How does a small antibody domain hold on to a surface where long, positively charged side chains lie beside greasy ones? Charges need partners or water, while hydrocarbon favors burial, and lysine and arginine offer both in a single residue. That is the problem at this site on a protein-tyrosine-phosphatase from Panagrellus redivivus, and the binder is a nanobody. Every structure and binding outcome here is computed, and none comes from an experiment.

Target sequence: MYSYKLYVYGINGLAPITVVTRLTGCKGISPKELFILYFVSPICGSAFGNILMTSPKPAQKVTSLDDKSILLSGKTLRDQLVEMTDTMFNDRYMLIDVRKPHEYEGGHIKHAINIYQKDQTVKYLYERDCFNIRKFRIPIFYSETKTRALLMLQAVRKADRGRNMSRYAFLDYPEQYVLDGGYKEFYTSFNAERDLCEPNLYVPRQQG

Starting nanobody: EVQLVESGGGLVQAGGSLRLSCVASGITIEGDEMAWYRQPPGNERDWVATIDDDVPEYADSVKGRFTVSRDNAKNTLYLQMNSLEPEDTATYYCWDIDLDIWGQGTLVTVSS

Structure prediction before any mutation:
């Protein structure tokens, strides 16, 4: 594991950040090369504001999908949404709503994108022009409850393992979470805070 | 009320066939990830088959003999079971994974 300093443009000018890499290919990349790559790939959103690198932290090992450490409480997510600026949140996390489009459009967690098909989620995470930016963000999946989001995480982890079989058990997305309780519980718990969901509504799966 | 109701179980001789139905009411199952599980007498529930966006997957023990399918017009999930063996004897359950709801089950008994 290697770390590099990069400088990013923020509201208050240039700030140094530490880049933690897990790839042997990153051994020979200079801070300038990482900086240029980061700033010249705008297709994935704000290129200079979308990588928030902190001090090195222990790499999260690949764990069983039955491991409760992959469950993220609604309170923890709510605290991240409230305490971070929009830019900081989007630079650190990819919040992915795996419900059907009409459920998403009827109310979803702030910053969430809607990708409900497993193959499309894998394509998004490994999209050629965006992968070098997205791999530094933490995917958070949610569904109506937690169950389909858990199966989505499993599908992504299976694809990640398949892509990295030659890299000695390396993963591109080692840290991933599922929102415990899903959108139903999150909305029910926090709907009094009007800035957490967009719109601040909940349209359950069509019934009847 | 949201419900999944399995039917089509019964007693069948080895080598025979059955088709199980899981009829949904109060919800529309089109596009949902759905699964069949079975619980042999005195044992835990075992995965049988899953269908997600019309792509099926099967447990090795049933592959080639069982077929999962969905009829959206009838709001019904099916499990076609061919070449039944006594080891297939179990209560079969339907699961809507998107909504995390289960049916009550239907008993299949395969006699030798």
């Amino acid at each position: 594991m290697y770390s590099y300093k990069l400088y990013v443009y923020g509201i208050n000018g240039l700030a140094p950040i530490t880049v933690v890499t897990r790839l042997t290919g990153c051994k020979g990349i200079s801070p300038k090369e990482l900086f240029i790559l980061y700033f010249v790939s705008p297709i994935c959103g704000s290129a200079f504001g979308n990588i928030l690198m902190t001090s090195p932290k222990p790499a999260q090992k690949v764990t069983s999908l039955d491991d409760k450490s992959i469950l993220l409480s609604g309170k923890t997510l709510r605290d991240q949404l409230v305490e971070m600026t929009d830019t900081m949140f989007n630079d650190r996390y990819m919040l992915i709503d795996v419900r059907k489009p009409h459920e998403y459009e009827g109310g979803h967690i702030k910053h969430a994108i809607n990708i409900y098909q497993k193959d499309q989620t894998v394509k998004y995470l490994y999209e050629r022009d965006c992968f070098n930016i997205r791999k530094f963000r933490i995917p958070i999946f949610y569904s109506e409850t937690k169950t389909r989001a858990l199966l989505m995480l499993q599908a992504v982890r299976k694809a990640d393992r398949g892509r990295n079989m030659s890299r000695y058990a390396f993963l591109d997305y080692p840290e991933q979470y599922v929102l415990d309780g899903g959108y139903k519980e999150f909305y029910t718990s926090f709907n009094a805070e009007r800035d957490l969901c967009e719109p601040n509504l909940y349209v359950p799966r069509q019934q009847g | 009320e949201v419900q999944l109701v399995e039917s089509g179980g019964g007693l069948v001789q080895a080598g025979g066939s059955l088709r199980l139905s899981c009829v949904a009411s109060g919800i529309t199952i089109e596009g949902d990830e759905m699964a069949w599980y079975r619980q042999p007498p005195g044992n835990e529930r075992d995965w049988v088959a899953t269908i997600d966006d019309d792509v099926p997957e099967y447990a090795d023990s049933v592959k080639g003999r069982f077929t999962v399918s969905r009829d959206n017009a009838k709001n019904t999930l099916y499990l076609q079971m061919n070449s039944l063996e006594p080891e297939d004897t179990a209560t079969y359950y339907c699961w809507d994974i998107d909504l995390d709801i289960w049916g009550q089950g239907t008993l299949v008994t395969v006699s030798s």

Numbering runs sequentially along each chain, with no antibody scheme. Mutations are always in the binder, and each mutant is built on and compared with the template, the best design so far.

## Positions 52 and 97

Does p.Asp52Tyr/p.Ile97Thr impair binding? Yes, predicted binding is severely impaired.

In the template, Asp52 of CDR2 forms salt bridges with target Lys118 and Arg148, while Ile97 of CDR3 rests against target Thr147, Arg148 and Leu151, all helical residues. The mutant has no reliable pose. Losing a charge and losing hydrophobic bulk could each be responsible, and both mutations are dropped.

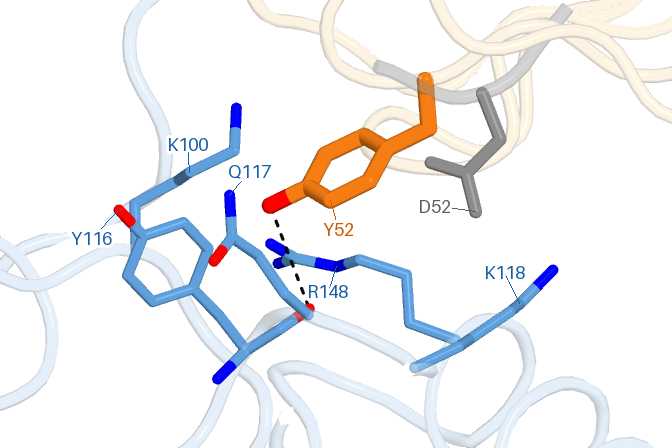
The p.Asp52Tyr site with target Lys118 and Arg148, showing the old side chain in gray, the new in orange and target residues in blue. In every panel, a dashed line is a polar contact in that particular model; the text counts only contacts that most of the models share.

## Position 99

Is binding increased, decreased or unchanged by p.Leu99Ile? Increased, in the prediction.

Leucine and isoleucine at this CDR3 position both lie against Arg205 in a target loop, and the mutant adds a contact between framework Val2 and target Gln206. Branching closer to the backbone may seat the binder better along that loop. Ile99 joins the template.

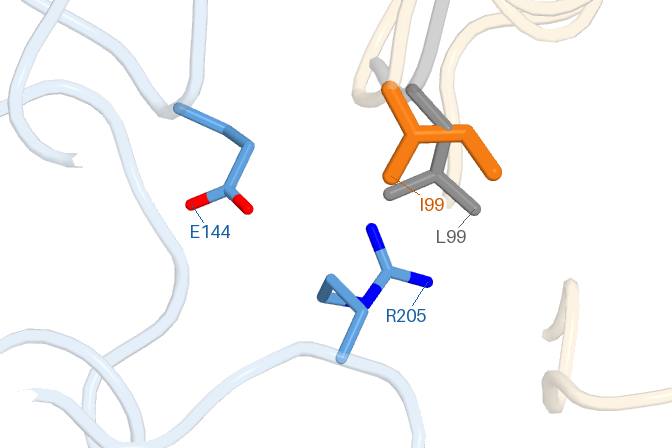
The p.Leu99Ile site with target Glu144 and Arg205.

## Positions 26 and 33

What is the likely effect of p.Gly26Leu/p.Glu33Trp? A predicted gain in binding.

Both positions are in CDR1. Residue 26 only grazes the target's C-terminal tail, before and after. Glu33 forms salt bridges with target Lys118 and Arg148, whereas Trp33 packs against those residues and also reaches Leu151 and Met152. A broad ring plausibly suits this mix of hydrophobic side chains and the hydrocarbon stems of basic ones.

Other contacts shift too. Binder Asp52 loses its salt bridge to Arg148, and binder Asp98 loses one to target Lys100 while packing against Arg148. Binder Asp53 trades its hydrogen bond to target Gln117 for packing there and a hydrogen bond to the Lys118 backbone. The gain belongs to the pair of mutations, and both are carried forward.

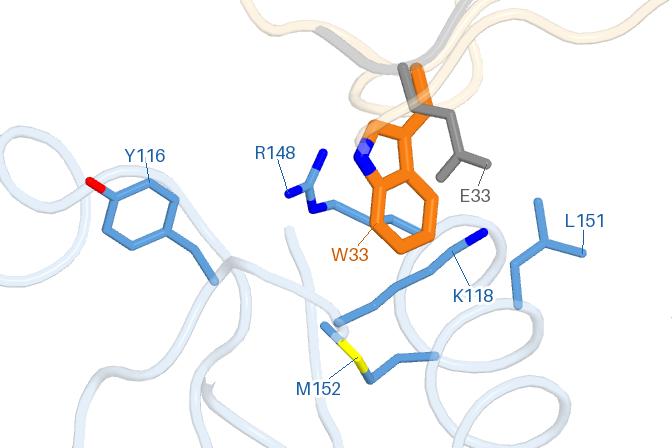
The p.Glu33Trp site with target Lys118, Arg148, Leu151 and Met152.

## Positions 26 and 30

In what direction, if any, would p.Leu26Gly/p.Glu30Arg move binding? Sharply downward, by prediction.

Leu26 has only glancing contacts, and Glu30 in CDR1 hydrogen-bonds through a backbone contact to target Lys100. No dependable pose emerges for the mutant. Earlier templates dock with Gly26, so a positive arginine near Lys100 is the more natural suspect, though it is not tested alone. Neither mutation is kept.

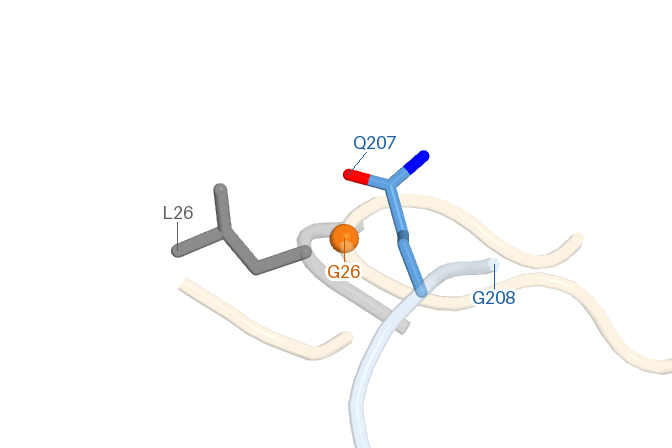
The p.Leu26Gly site with target Gln207 and Gly208.

## Position 31

Does p.Gly31Asp impair binding? No, predicted binding is left about as it was.

Glycine and aspartate at this CDR1 position both just brush target Lys100 and Arg148. The added charge forms no salt bridge, although binder Asp53 gains packing against target Lys118. The template keeps Gly31.

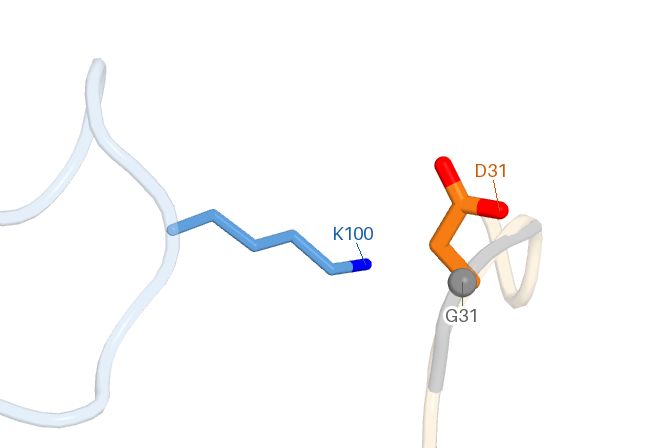
The p.Gly31Asp site with target Lys100.

## Positions 33 and 54

Is binding increased, decreased or unchanged by p.Trp33Met/p.Asp54Thr? Greatly decreased, according to the model.

The mutations remove the ring spanning target Lys118, Arg148, Leu151 and Met152, along with the salt bridge from CDR2 Asp54 to Lys118. The mutant cannot be placed with confidence. Either loss might account for this, and the template stands.

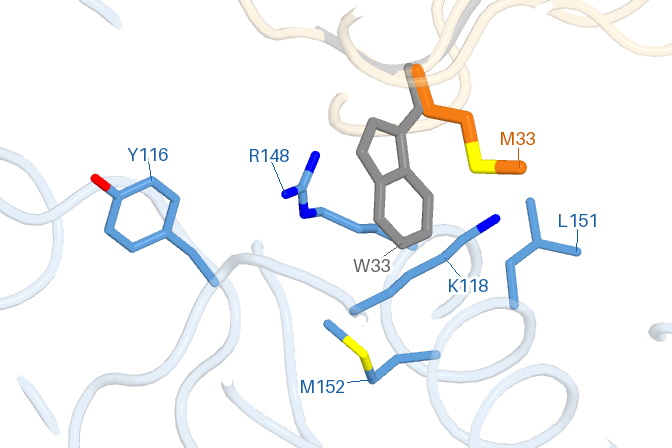
The p.Trp33Met site, laid onto the template's pose, with target Lys118, Arg148, Leu151 and Met152.

## Position 31 again

What is the likely effect of p.Gly31Ala? A large predicted loss in binding.

Gly31 makes only marginal contact with target Lys100 and Arg148, yet alanine leaves no trustworthy pose. Simple crowding or a strict need for glycine fits poorly, since the larger aspartate is tolerated. The contacts do not explain this result, and Gly31 stays.

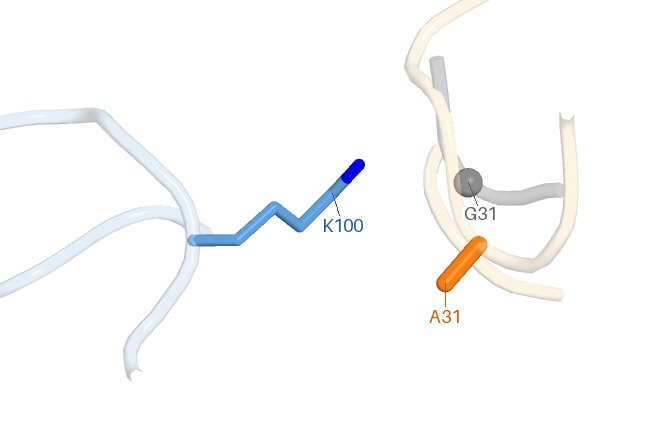
The p.Gly31Ala site with target Lys100.

## Position 33

Which way, if at all, would p.Trp33Leu move binding? Steeply downward, in the prediction.

With this mutation alone, the model finds no convincing pose. Leucine is hydrophobic but probably too small to cover target Lys118, Arg148, Leu151 and Met152 as tryptophan does, and it cannot form the salt bridges of the original glutamate. Trp33 is retained.

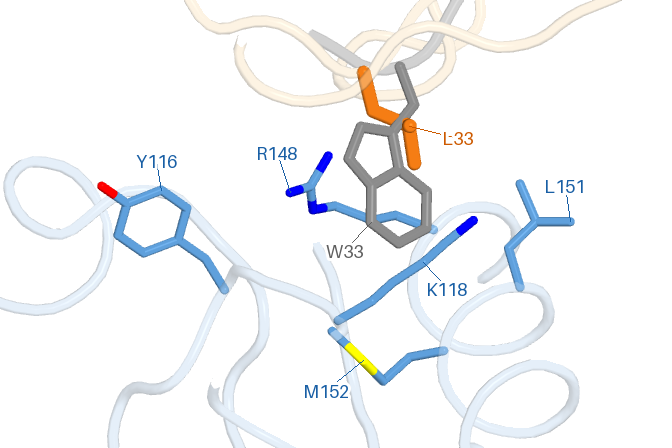
The p.Trp33Leu site with target Lys118, Arg148, Leu151 and Met152.

## Position 52

Does p.Asp52Glu impair binding? No, it is predicted to improve binding.

Asp52 forms a salt bridge with target Lys118. Glu52 preserves it and also packs against the lysine. The extra methylene seems to add contact without sacrificing the charge pair, and Glu52 enters the template.

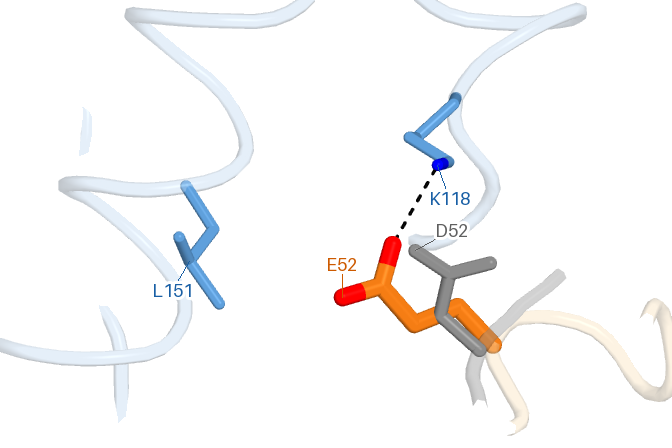
The p.Asp52Glu site with target Lys118 and Leu151.

## Positions 98 and 101

Is binding increased, decreased or unchanged by p.Asp98Asn/p.Ile101Met? Strongly decreased, as computed.

In CDR3, Asp98 packs against target Arg148 and forms a salt bridge with it, while Ile101 has no lasting target contact. The mutant yields no reliable pose. Neutralizing Asp98 is the likelier cause, but an effect of Met101 on loop shape cannot be excluded. Both mutations are discarded.

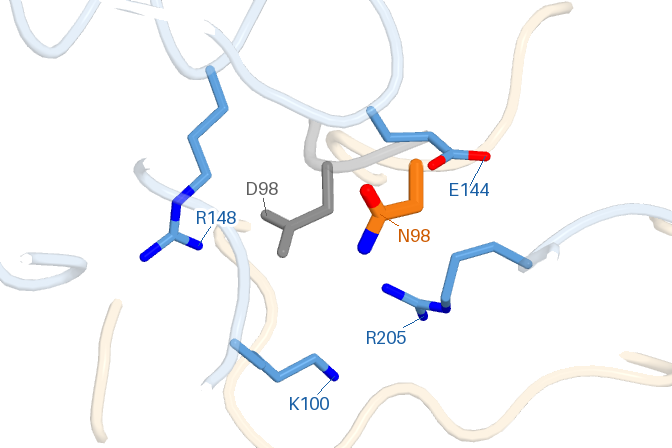
The p.Asp98Asn site, laid onto the template's pose, with target Lys100, Glu144, Arg148 and Arg205.

## Position 100

What is the likely effect of p.Asp100His? A heavy loss in predicted binding.

Binder Asp100, in CDR3, sits against target Thr147 and hydrogen-bonds to it. Histidine makes only faint contact with that threonine. Its ring apparently cannot reproduce the fit of the compact carboxylate, so Asp100 remains.

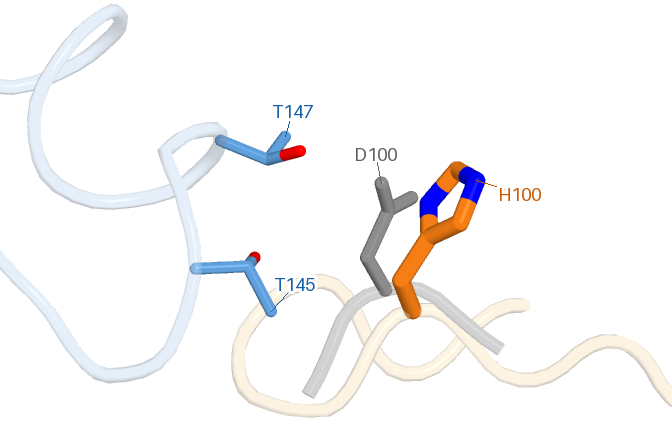
The p.Asp100His site with target Thr145 and Thr147.

## Position 33 with Glu52

In what direction, if any, would p.Trp33Leu move binding now that the template carries Glu52? Far downward again, by prediction.

The tryptophan's packing across target Lys118, Arg148, Leu151 and Met152 gives way to an uncertain pose. The added contact from Glu52 does not appear to compensate for the missing ring, and the template is unchanged.

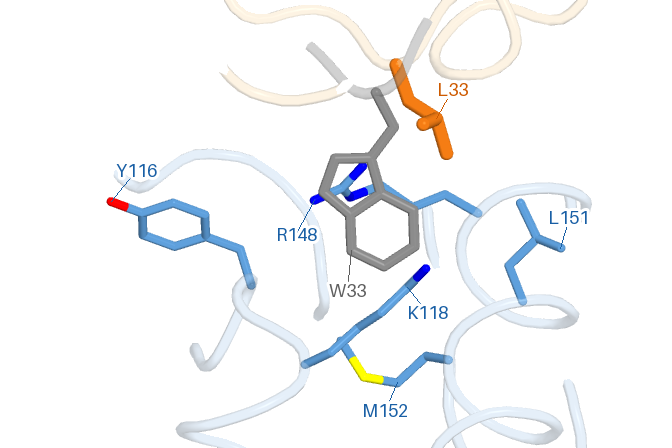
The p.Trp33Leu site with target Lys118, Arg148, Leu151 and Met152.

## Position 32

Does p.Asp32Tyr impair binding? Yes, modelled binding is badly impaired.

Asp32 in CDR1 forms salt bridges with target loop residues Lys100 and Arg205, whereas tyrosine only packs against them. Binder Gly31 takes over from Glu30 in the backbone hydrogen bond to Lys100, and binder Asp96 gains a salt bridge to Arg205. However, Trp33 loses contact with target Met152, and Asp53 with target Gln117.

An aromatic ring is thus no general answer to basic residues. This pair seems to need a countercharge, and Asp32 is kept.

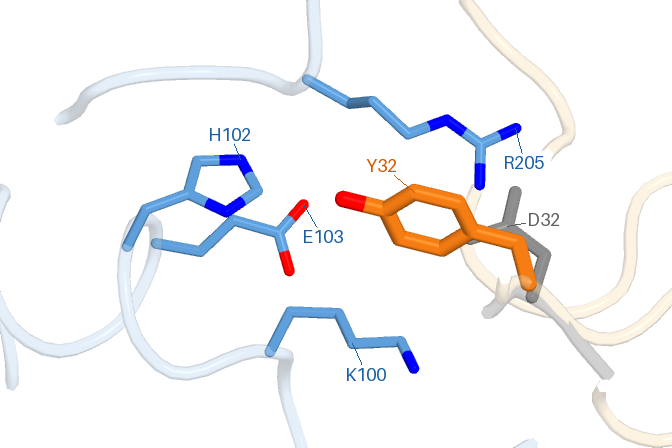
The p.Asp32Tyr site with target Lys100 and Arg205.

## Position 33 again

Is binding increased, decreased or unchanged by p.Trp33Gln? Markedly decreased, in the model.

No credible pose is found. Glutamine offers neither tryptophan's broad face for target Lys118, Arg148, Leu151 and Met152 nor glutamate's charge for the basic pair. Lacking both may be what it shares with leucine and methionine here. The template keeps Trp33.

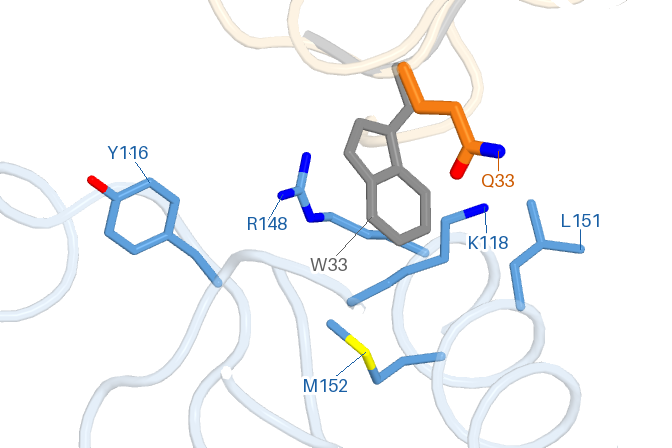
The p.Trp33Gln site, laid onto the template's pose, with target Lys118, Arg148, Leu151 and Met152.

## Position 100 again

What is the likely effect of p.Asp100Ser? A predicted loss in binding.

Serine gives up the packing and hydrogen bond that aspartate makes with target Thr147, and bonds to Thr145 in the adjoining loop. Binder Gly31 also gains a backbone hydrogen bond to target Arg148. These replacements appear insufficient, though the loss is milder than with histidine. Asp100 stays.

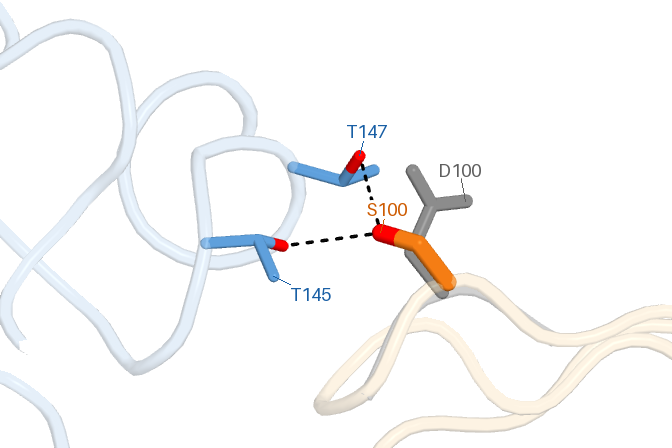
The p.Asp100Ser site with target Thr145 and Thr147.

## What this target wants

The best design carries p.Gly26Leu/p.Glu33Trp/p.Asp52Glu/p.Leu99Ile. Its predicted binding is far better than that of the starting nanobody, and its modelled interface is moderately confident.

Final nanobody: EVQLVESGGGLVQAGGSLRLSCVASLITIEGDWMAWYRQPPGNERDWVATIEDDVPEYADSVKGRFTVSRDNAKNTLYLQMNSLEPEDTATYYCWDIDIDIWGQGTLVTVSS

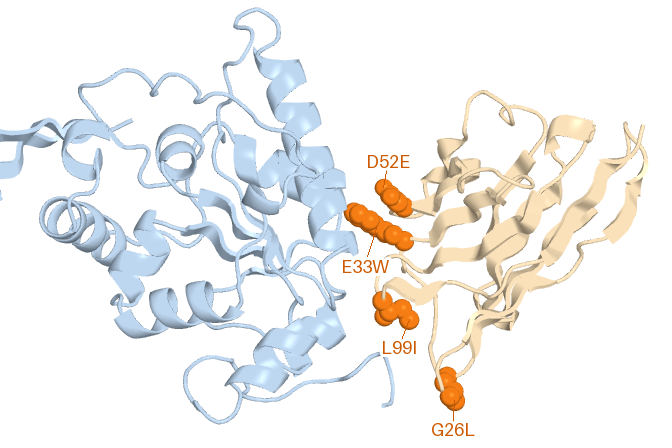
The final complex, with the target in pale blue, the binder in pale orange and side chains that differ from the start as orange spheres.

The predictions favor a broad aromatic side chain, tryptophan, at binder position 33, covering target Lys118, Arg148, Leu151 and Met152. Around it they favor acids with specific partners: binder Asp32 for target Lys100 and Arg205, Glu52 for Lys118, and Asp100 for Thr147. Binder Asp98 pairs with Arg148, although its importance is not isolated.

Hydrophobic CDR3 residues complete the modelled interface. Isoleucine is preferred to leucine at 99, against target Arg205. Binder Trp95 and Ile97 both contact Thr147, and Ile97 also reaches Arg148 and Leu151, though neither is mutated alone.

The predictions argue against leucine or glutamine at 33, tyrosine at 32, histidine or serine at 100 and, for unclear reasons, alanine at 31. Arg30, Met33, Tyr52, Thr54, Thr97, Asn98 and Met101 appear only in unfavorable double mutants, so each is suspect but unproven.